The target, a tail assembly chaperone from Paenibacillus (possibly one domain of it): MAKSNKLTMAKLNAVDSKNNQRKTIYVTSENYEVNVHTYFRESLMEDAVTEYIALVEELRTQTELDDVLIRGTLSLFNVLVMKKFTDLPFPKQMDLGSLISISRKFMDNGITNEVINSFPKEELDKLEQRFKAAQQQAAKVIAEMAVASVAQAQEISDAG

The starting design, a 90-residue minibinder: MSKKEKKKRKIIRLLRAAIRFGEKRNLLSRELLEALKEMLENFASSDSDDQSEVRYVILLLANYLFFNSSSEHPFDSDGKEEFADDIFEQ

Modelled complex:
Amino acid sequence: MAKSNKLTMAKLNAVDSKNNQRKTIYVTSENYEVNVHTYFRESLMEDAVTEYIALVEELRTQTELDDVLIRGTLSLFNVLVMKKFTDLPFPKQMDLGSLISISRKFMDNGITNEVINSFPKEELDKLEQRFKAAQQQAAKVIAEMAVASVAQAQEISDAG
Amino acid sequence: MSKKEKKKRKIIRLLRAAIRFGEKRNLLSRELLEALKEMLENFASSDSDDQSEVRYVILLLANYLFFNSSSEHPFDSDGKEEFADDIFEQ
């Protein structure tokens, strides 16, 4: 008299709905409500890494390099986590400049620290592992660009 | 000193600082370290005004070093400021 335990669409939806784990936090002295995820879905973590890669690629178009830009790019991880795992306000157009600008606003008003500290450490650890894996690929890109730059310099020297 | 020469010296300083940071912290493989040092030497001795690849490498390298540089979470805001100060105020 064993019952079938076949995965149906209804059972899949029920299982999936258990991943919608949220909590409310309050930020700034005004106690504004922010809803934050307490479980990070794999697909959202993949999306965050993909968006990070796209933003780093946008950096290739920068004509000036300064401390503000470099420091701003270090904040990209935090702001993408906040974008994916909270209901914080973000502009509809998310170019690199807009993202750095809103990241500064969140940081200067203590919102970033309050939000990041509100996430379960286990979930942040999972996301950190995914970003570290992406950084392994970035190391390969850096190596390839450095090698190509050296090879190009040798060609110019041989031609001259 | 011309504006172009000042920009080049800044890029050289930034790349050298990032390489030094990575080397001191053992964050760069031997292969990558050698390639970066050669890139720096060739850029510094070149009369070419093509800086775009070196600028991009500096940005990628700074982010790579940040993620791999410490026991602190990459999401810690205080850690970001400490890292940026360590690498750029030498």
């Amino acid at each position: 008299m064993a019952k079938s335990n076949k995965l149906t669409m209804a059972k899949l939806n029920a299982v999936d709905s258990k991943n919608n784990q949220r909590k409310t936090i309050y930020v700034t002295s005004e106690n504004y409500e922010v809803n934050v995820h307490t479980y990070f879905r794999e697909s959202l973590m993949e999306d965050a890494v993909t968006e990070y890669i796209a933003l780093v690629e946008e950096l290739r178009t920068q004509t000036e390099l300064d401390d503000v830009l470099i420091r701003g790019t270090l904040s990209l991880f935090n702001v993408l986590v906040m974008k994916k795992f909270t209901d914080l306000p973000f502009p509809k157009q998310m170019d690199l400049g807009s993202l750095i600008s809103i990241s500064r606003k969140f940081m200067d008003n203590g919102i970033t620290n309050e939000v990041i500290n509100s996430f379960p450490k286990e979930e942040l650890d999972k996301l950190e592992q995914r970003f570290k894996a992406a950084q392994q690929q970035a190391a390969k890109v850096i190596a390839e660009m450095a090698v190509a730059s050296v090879a190009q310099a040798q060609e110019i020297s041989d031609a001259g | 000193m011309s504006k172009k020469e000042k920009k080049k010296r800044k890029i050289i300083r930034l790349l050298r600082a990032a390489i030094r940071f990575g080397e001191k912290r053992n964050l760069l493989s031997r292969e990558l370290l050698e390639a970066l040092k050669e890139m720096l030497e060739n850029f510094a001795s070149s009369d070419s005004d093509d800086q775009s690849e070196v600028r991009y490498v500096i940005l990628l390298l700074a982010n790579y070093l940040f993620f791999n540089s410490s026991s602190e979470h990459p999401f810690d805001s205080d850690g970001k400021e400490e890292f940026a100060d360590d690498i750029f105020e030498q």

The site is mostly helical. The binder's third helix lies against target V56 to T73, including the loop from Q62 to D66, and against target F131 to M145. A binder loop and the fourth helix reach the area around target L74 and N78. All structures and binding outcomes here are computed predictions, and none comes from an experiment.

## K7R and M39R

What happens with K7R in helix 1 and M39R in helix 2? Predicted affinity is far lower, so the start remains the running best. Originally, K7 forms a salt bridge with target E64, and M39 rests against target A146 and S149. This candidate cannot be placed reliably, so its contacts are unknown. A charge beside those small, neutral residues may be costly, but neither replacement is tested alone.

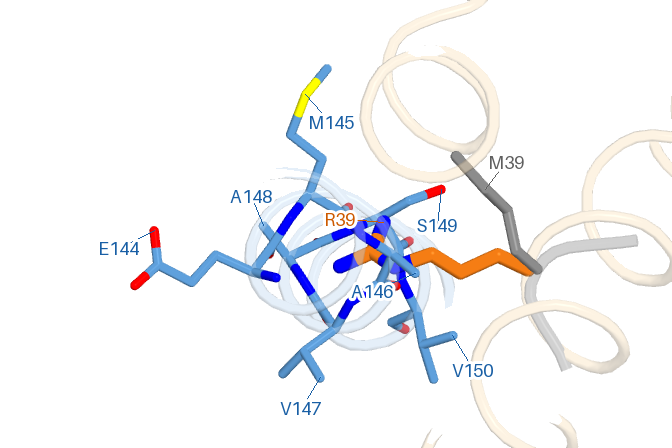
M39R overlaid on the earlier pose near target A146 and S149, with the old side chain gray, the new one orange and target residues blue. Dashes in these pictures mark polar contacts in a single prediction; a bond that most other predictions lack is treated as absent in the text.

## E38F and R55V

Do E38F and R55V make a difference? Predicted affinity is about the same, and neither is kept. F38 retains target V150 and adds S149. In helix 3, V55 touches target Q62 and L65 but lacks arginine's hydrogen bond to the Q62 backbone. The effects may be small or may cancel.

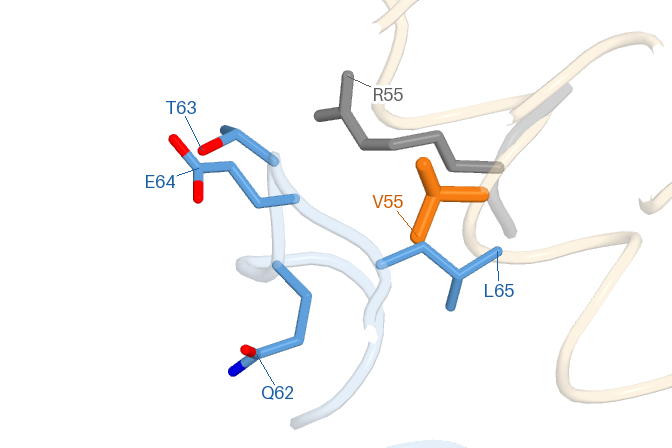
R55V beside target Q62 to L65.

## I58T and S77Q

How does the design respond to I58T and S77Q? Predicted affinity is higher, and this candidate becomes the running best. Position 58 touches target L65 either way. In helix 4, position 77 trades a hydrogen bond to target N113 for one to N78, and also meets target M107 and T112. Glutamine's longer reach is a plausible cause, though the two replacements are not separated.

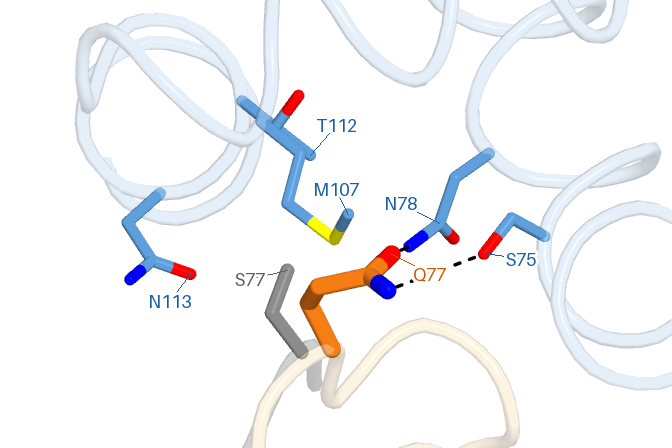
S77Q among target N78, M107, T112 and N113.

## L14Y and R55Y

What comes of two tyrosines, L14Y and R55Y? They lower predicted affinity and are dropped. Position 14 shifts from target L65 to I70. Y55 touches target L59 and L65 but gives up Q62 to E64, while binder T58 and L59 both lose target L65. Despite new polar contacts elsewhere, the rings may be too bulky for this loop.

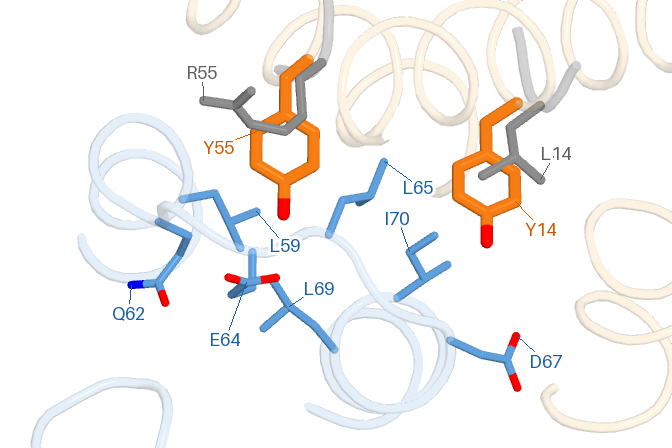
R55Y and L14Y around target L59, L65 and I70.

## A35I and L60I

Where do A35I and L60I lead? The pair has lower predicted affinity, so the running best stands. I35 sits against target A146, V147 and V150, which alanine only grazes. I60 keeps target I142 but exchanges V141 for V56, and binder L32 loses target I142. Branching near the backbone may disturb the fit enough to outweigh the added contact.

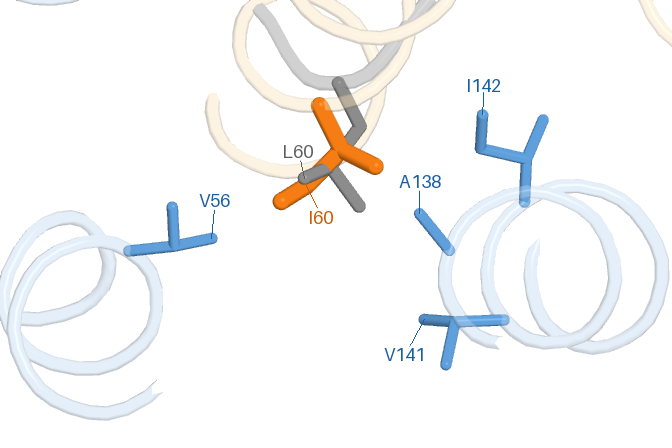
L60I near target V56, V141 and I142.

## Y56L and F83Y

What is the effect of Y56L with F83Y? Predicted affinity falls sharply, and both are discarded. Y56 spans target V56, L59, R60 and M145, whereas leucine reaches only R60 and M145. Position 83 touches target L74 with either ring. That points to the smaller side chain at 56, although a cost from the new hydroxyl at 83 cannot be excluded.

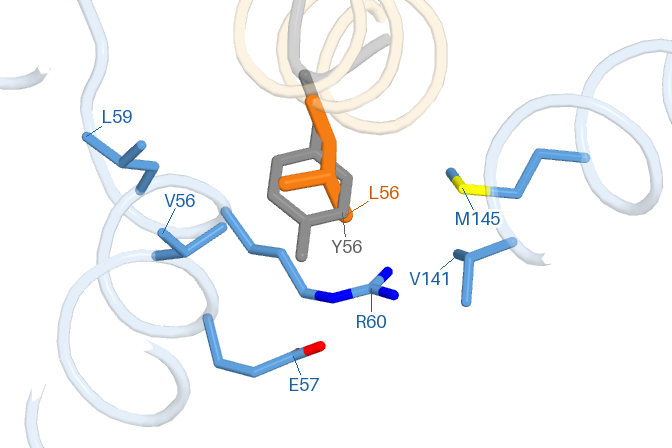
Y56L facing target V56, L59, R60 and M145.

## R55I

How does R55I fare alone? It raises predicted affinity and joins the running best. Isoleucine loses the hydrogen bond to the backbone of target Q62 yet still lies along Q62 to L65. Elsewhere, binder Q51 gains a hydrogen bond to the backbone of target T63 and binder D78 gains one to target N113, while binder N63 loses its bond to target T73. Isoleucine seems well sized for this loop, covering more of it than valine or tyrosine does in the paired candidates.

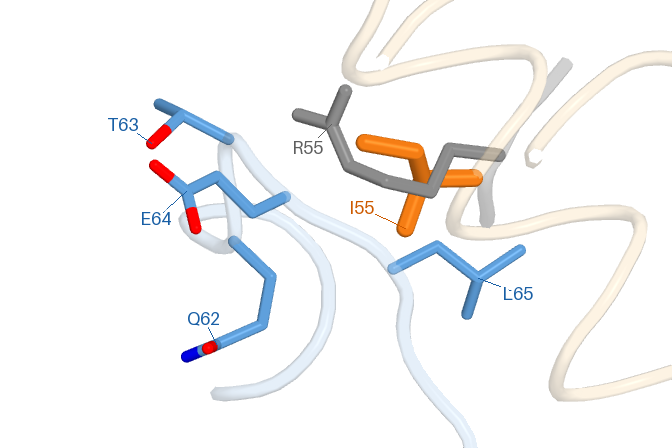
R55I beside target Q62, T63, E64 and L65.

## F67A and F88L

What follows when F67A and F88L remove two aromatic rings? Predicted affinity is higher, and both are carried forward. A67 still touches target Q135, the phenylalanine's only steady partner by this stage. Position 88 moves from target I70 to D67 and R71, and binder K10 gains a salt bridge with target D67. Less bulk may let the helices settle differently, but the credit cannot be divided.

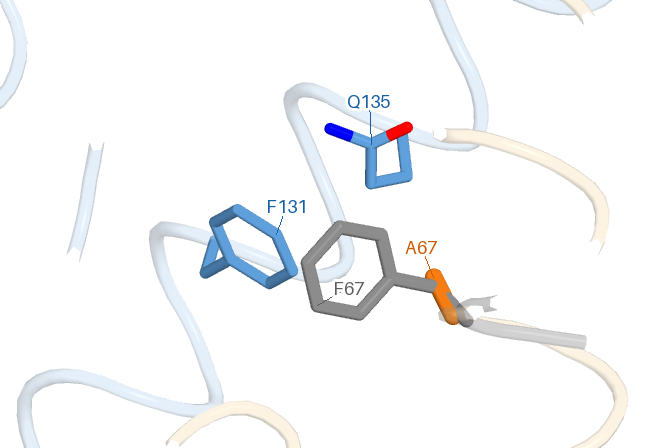
F67A near target F131 and Q135.

## L32G

Does L32G in helix 2 matter? Predicted affinity holds roughly level, and leucine stays. Glycine gives up the contacts with target I142 and A143, while binder L36 picks up target A146. That may compensate, or L32 may simply contribute little.

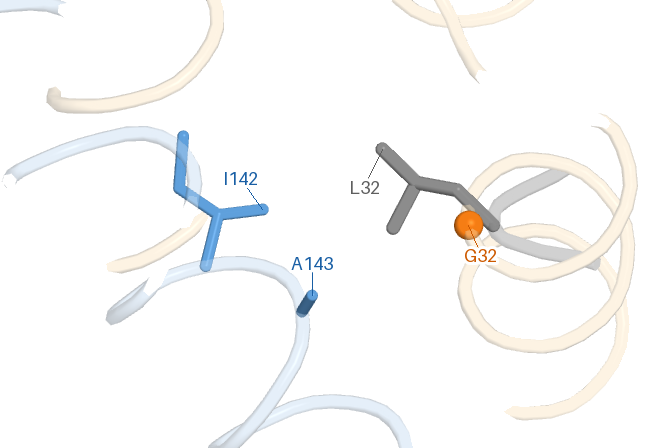
L32G opposite target I142 and A143.

## Y56F

What if Y56F takes away the hydroxyl? There is little change in predicted affinity, and tyrosine is retained. Phenylalanine meets the same target residues, V56, L59, R60 and M145. Together with the leucine candidate, this suggests that the ring matters and the hydroxyl is dispensable.

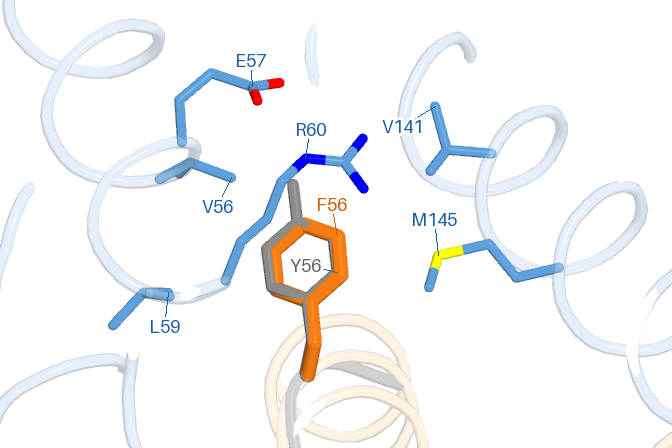
Y56F facing target V56, L59, R60 and M145.

## N63E and K80Y

How do N63E and K80Y compare with the running best? Predicted affinity comes out lower, so neither is adopted. E63 keeps target T73, loses L74 and hydrogen bonds to Y52. Y80 lies against target L74, S75 and N78 but lacks lysine's bond to the L74 backbone, and binder Q77 loses its bonds to target S75 and N78. Disruption of this polar network, or partial burial of the new charge, could be responsible.

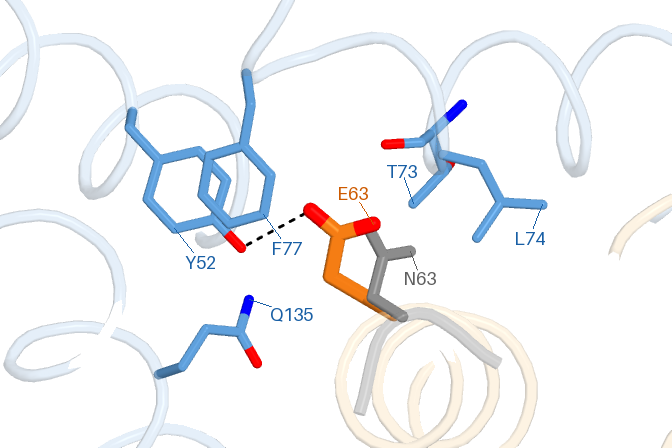
N63E near target Y52, T73 and L74.

## H73N and Q77I

What do H73N, in the binder's loop, and Q77I do together? They leave predicted affinity far lower and are set aside. N73 touches target L74, where histidine has no lasting partner. I77, however, loses the hydrogen bonds to target S75 and N78 along with the contacts to M107 and T112. Isoleucine's side chain cannot hydrogen bond, making it the likelier cause.

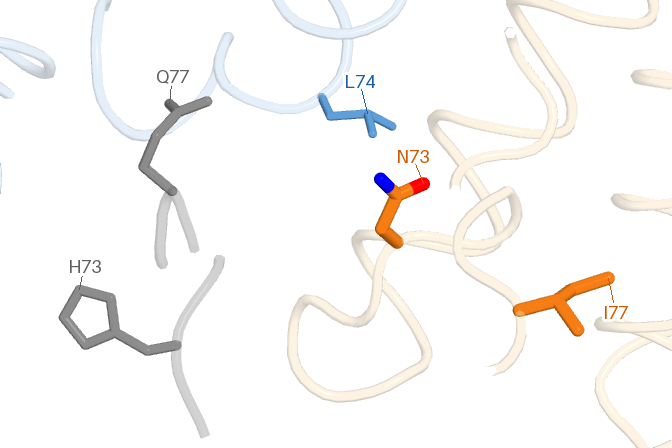
Q77I and H73N with target L74, the old binder overlaid on the new pose.

## L59Y and E72Y

Which way do L59Y and E72Y move the design? Predicted affinity is lower, and the running best is unchanged. Binder L59 nestles among target L59, L65, L69, I70 and T73. Tyrosine there adds hydrogen bonds to the backbone of target E64 and D66, but binder S52 and I55 lose target Q62, and binder L14 loses target I70. Y72 finds no stable partner. The larger ring at 59 probably displaces its neighbours.

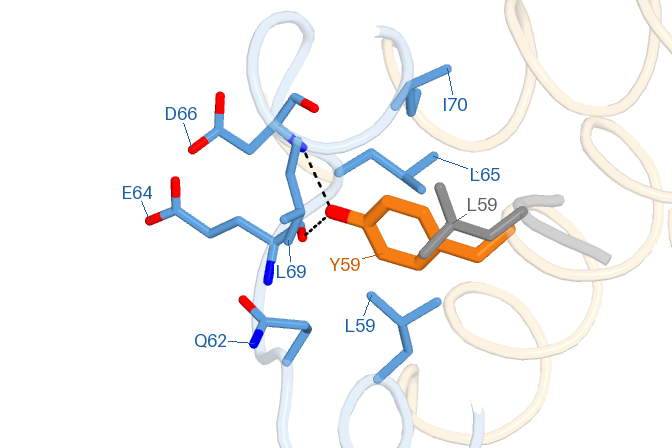
L59Y among target L59, E64, L65, D66 and I70.

## K10A and L14I

What results from K10A and L14I in helix 1? Predicted affinity is essentially unchanged, and the pair is not kept. A10 loses the salt bridge to target D67, while I14 preserves leucine's contacts with target L65 and I70. The bridge may be worth little, or new contacts elsewhere, such as binder L88 with target I70, may offset its loss.

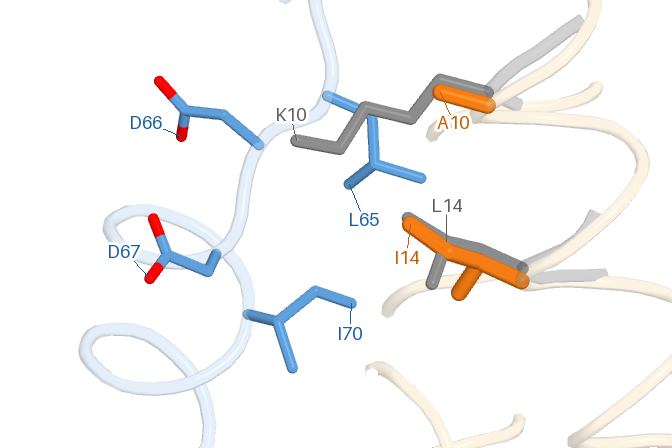
L14I and K10A near target L65, D67 and I70.

## A35V

Does A35V shift the balance? It leaves predicted affinity about where it was, so alanine remains. Valine keeps target A146 and adds V147. As in the candidate carrying isoleucine here, more contact brings no evident benefit.

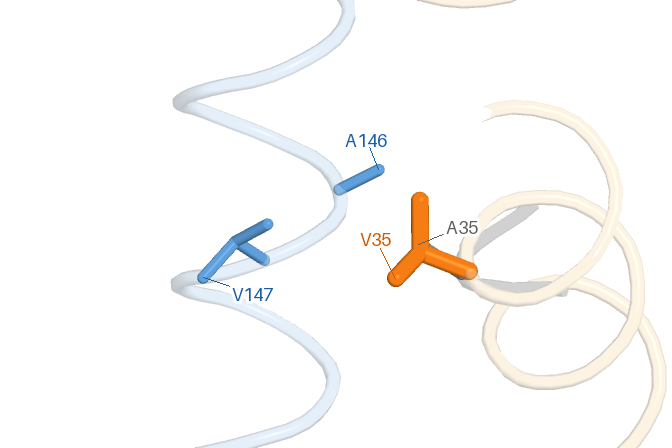
A35V beside target A146 and V147.

## The resulting design

The overall best carries R55I, I58T, F67A, S77Q and F88L. Its predicted affinity is far higher than the start's, and its interface is modelled with confidence.

Its sequence: MSKKEKKKRKIIRLLRAAIRFGEKRNLLSRELLEALKEMLENFASSDSDDQSEVIYVTLLLANYLFANSSSEHPFDQDGKEEFADDILEQ

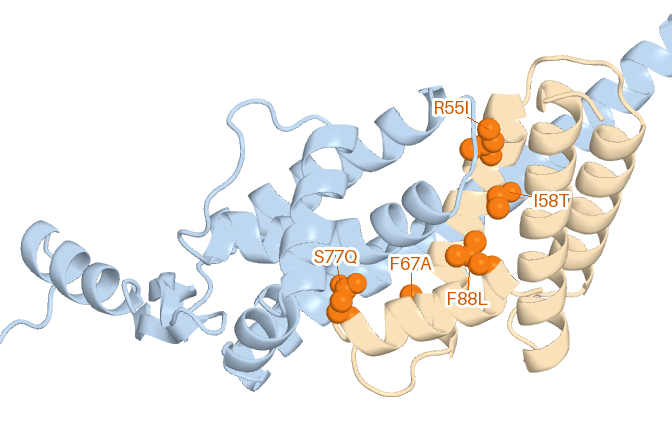
The final complex, with the target pale blue, the binder pale orange and side chains that differ from the start as orange spheres.

The predictions favor a closely fitted, largely nonpolar face on binder helix 3: isoleucine at 55 along the target's Q62 to L65 loop, an aromatic ring at 56 between target V56 and M145, and leucine at 59 against target L65 and I70. In helix 4 they favor hydrogen bonding, with glutamine at 77 reaching target S75 and N78 and lysine at 80 reaching the backbone of target L74. Several of these preferences are inferred from paired replacements. Binder F75, set among target F77, L124 and L127, and the salt bridges from binder E81 and D85 to target R71 appear in both the starting and final designs but are never varied.

Smaller side chains at 67 and 88 are favored as a pair, while positions 10 and 32 seem tolerant. The models argue against tyrosines crowding 14, 55 and 59, losing the ring at 56, a nonpolar residue at 77, and the combination of arginines at 7 and 39. Added contacts tend not to raise predicted affinity when they cost neighbouring residues their own.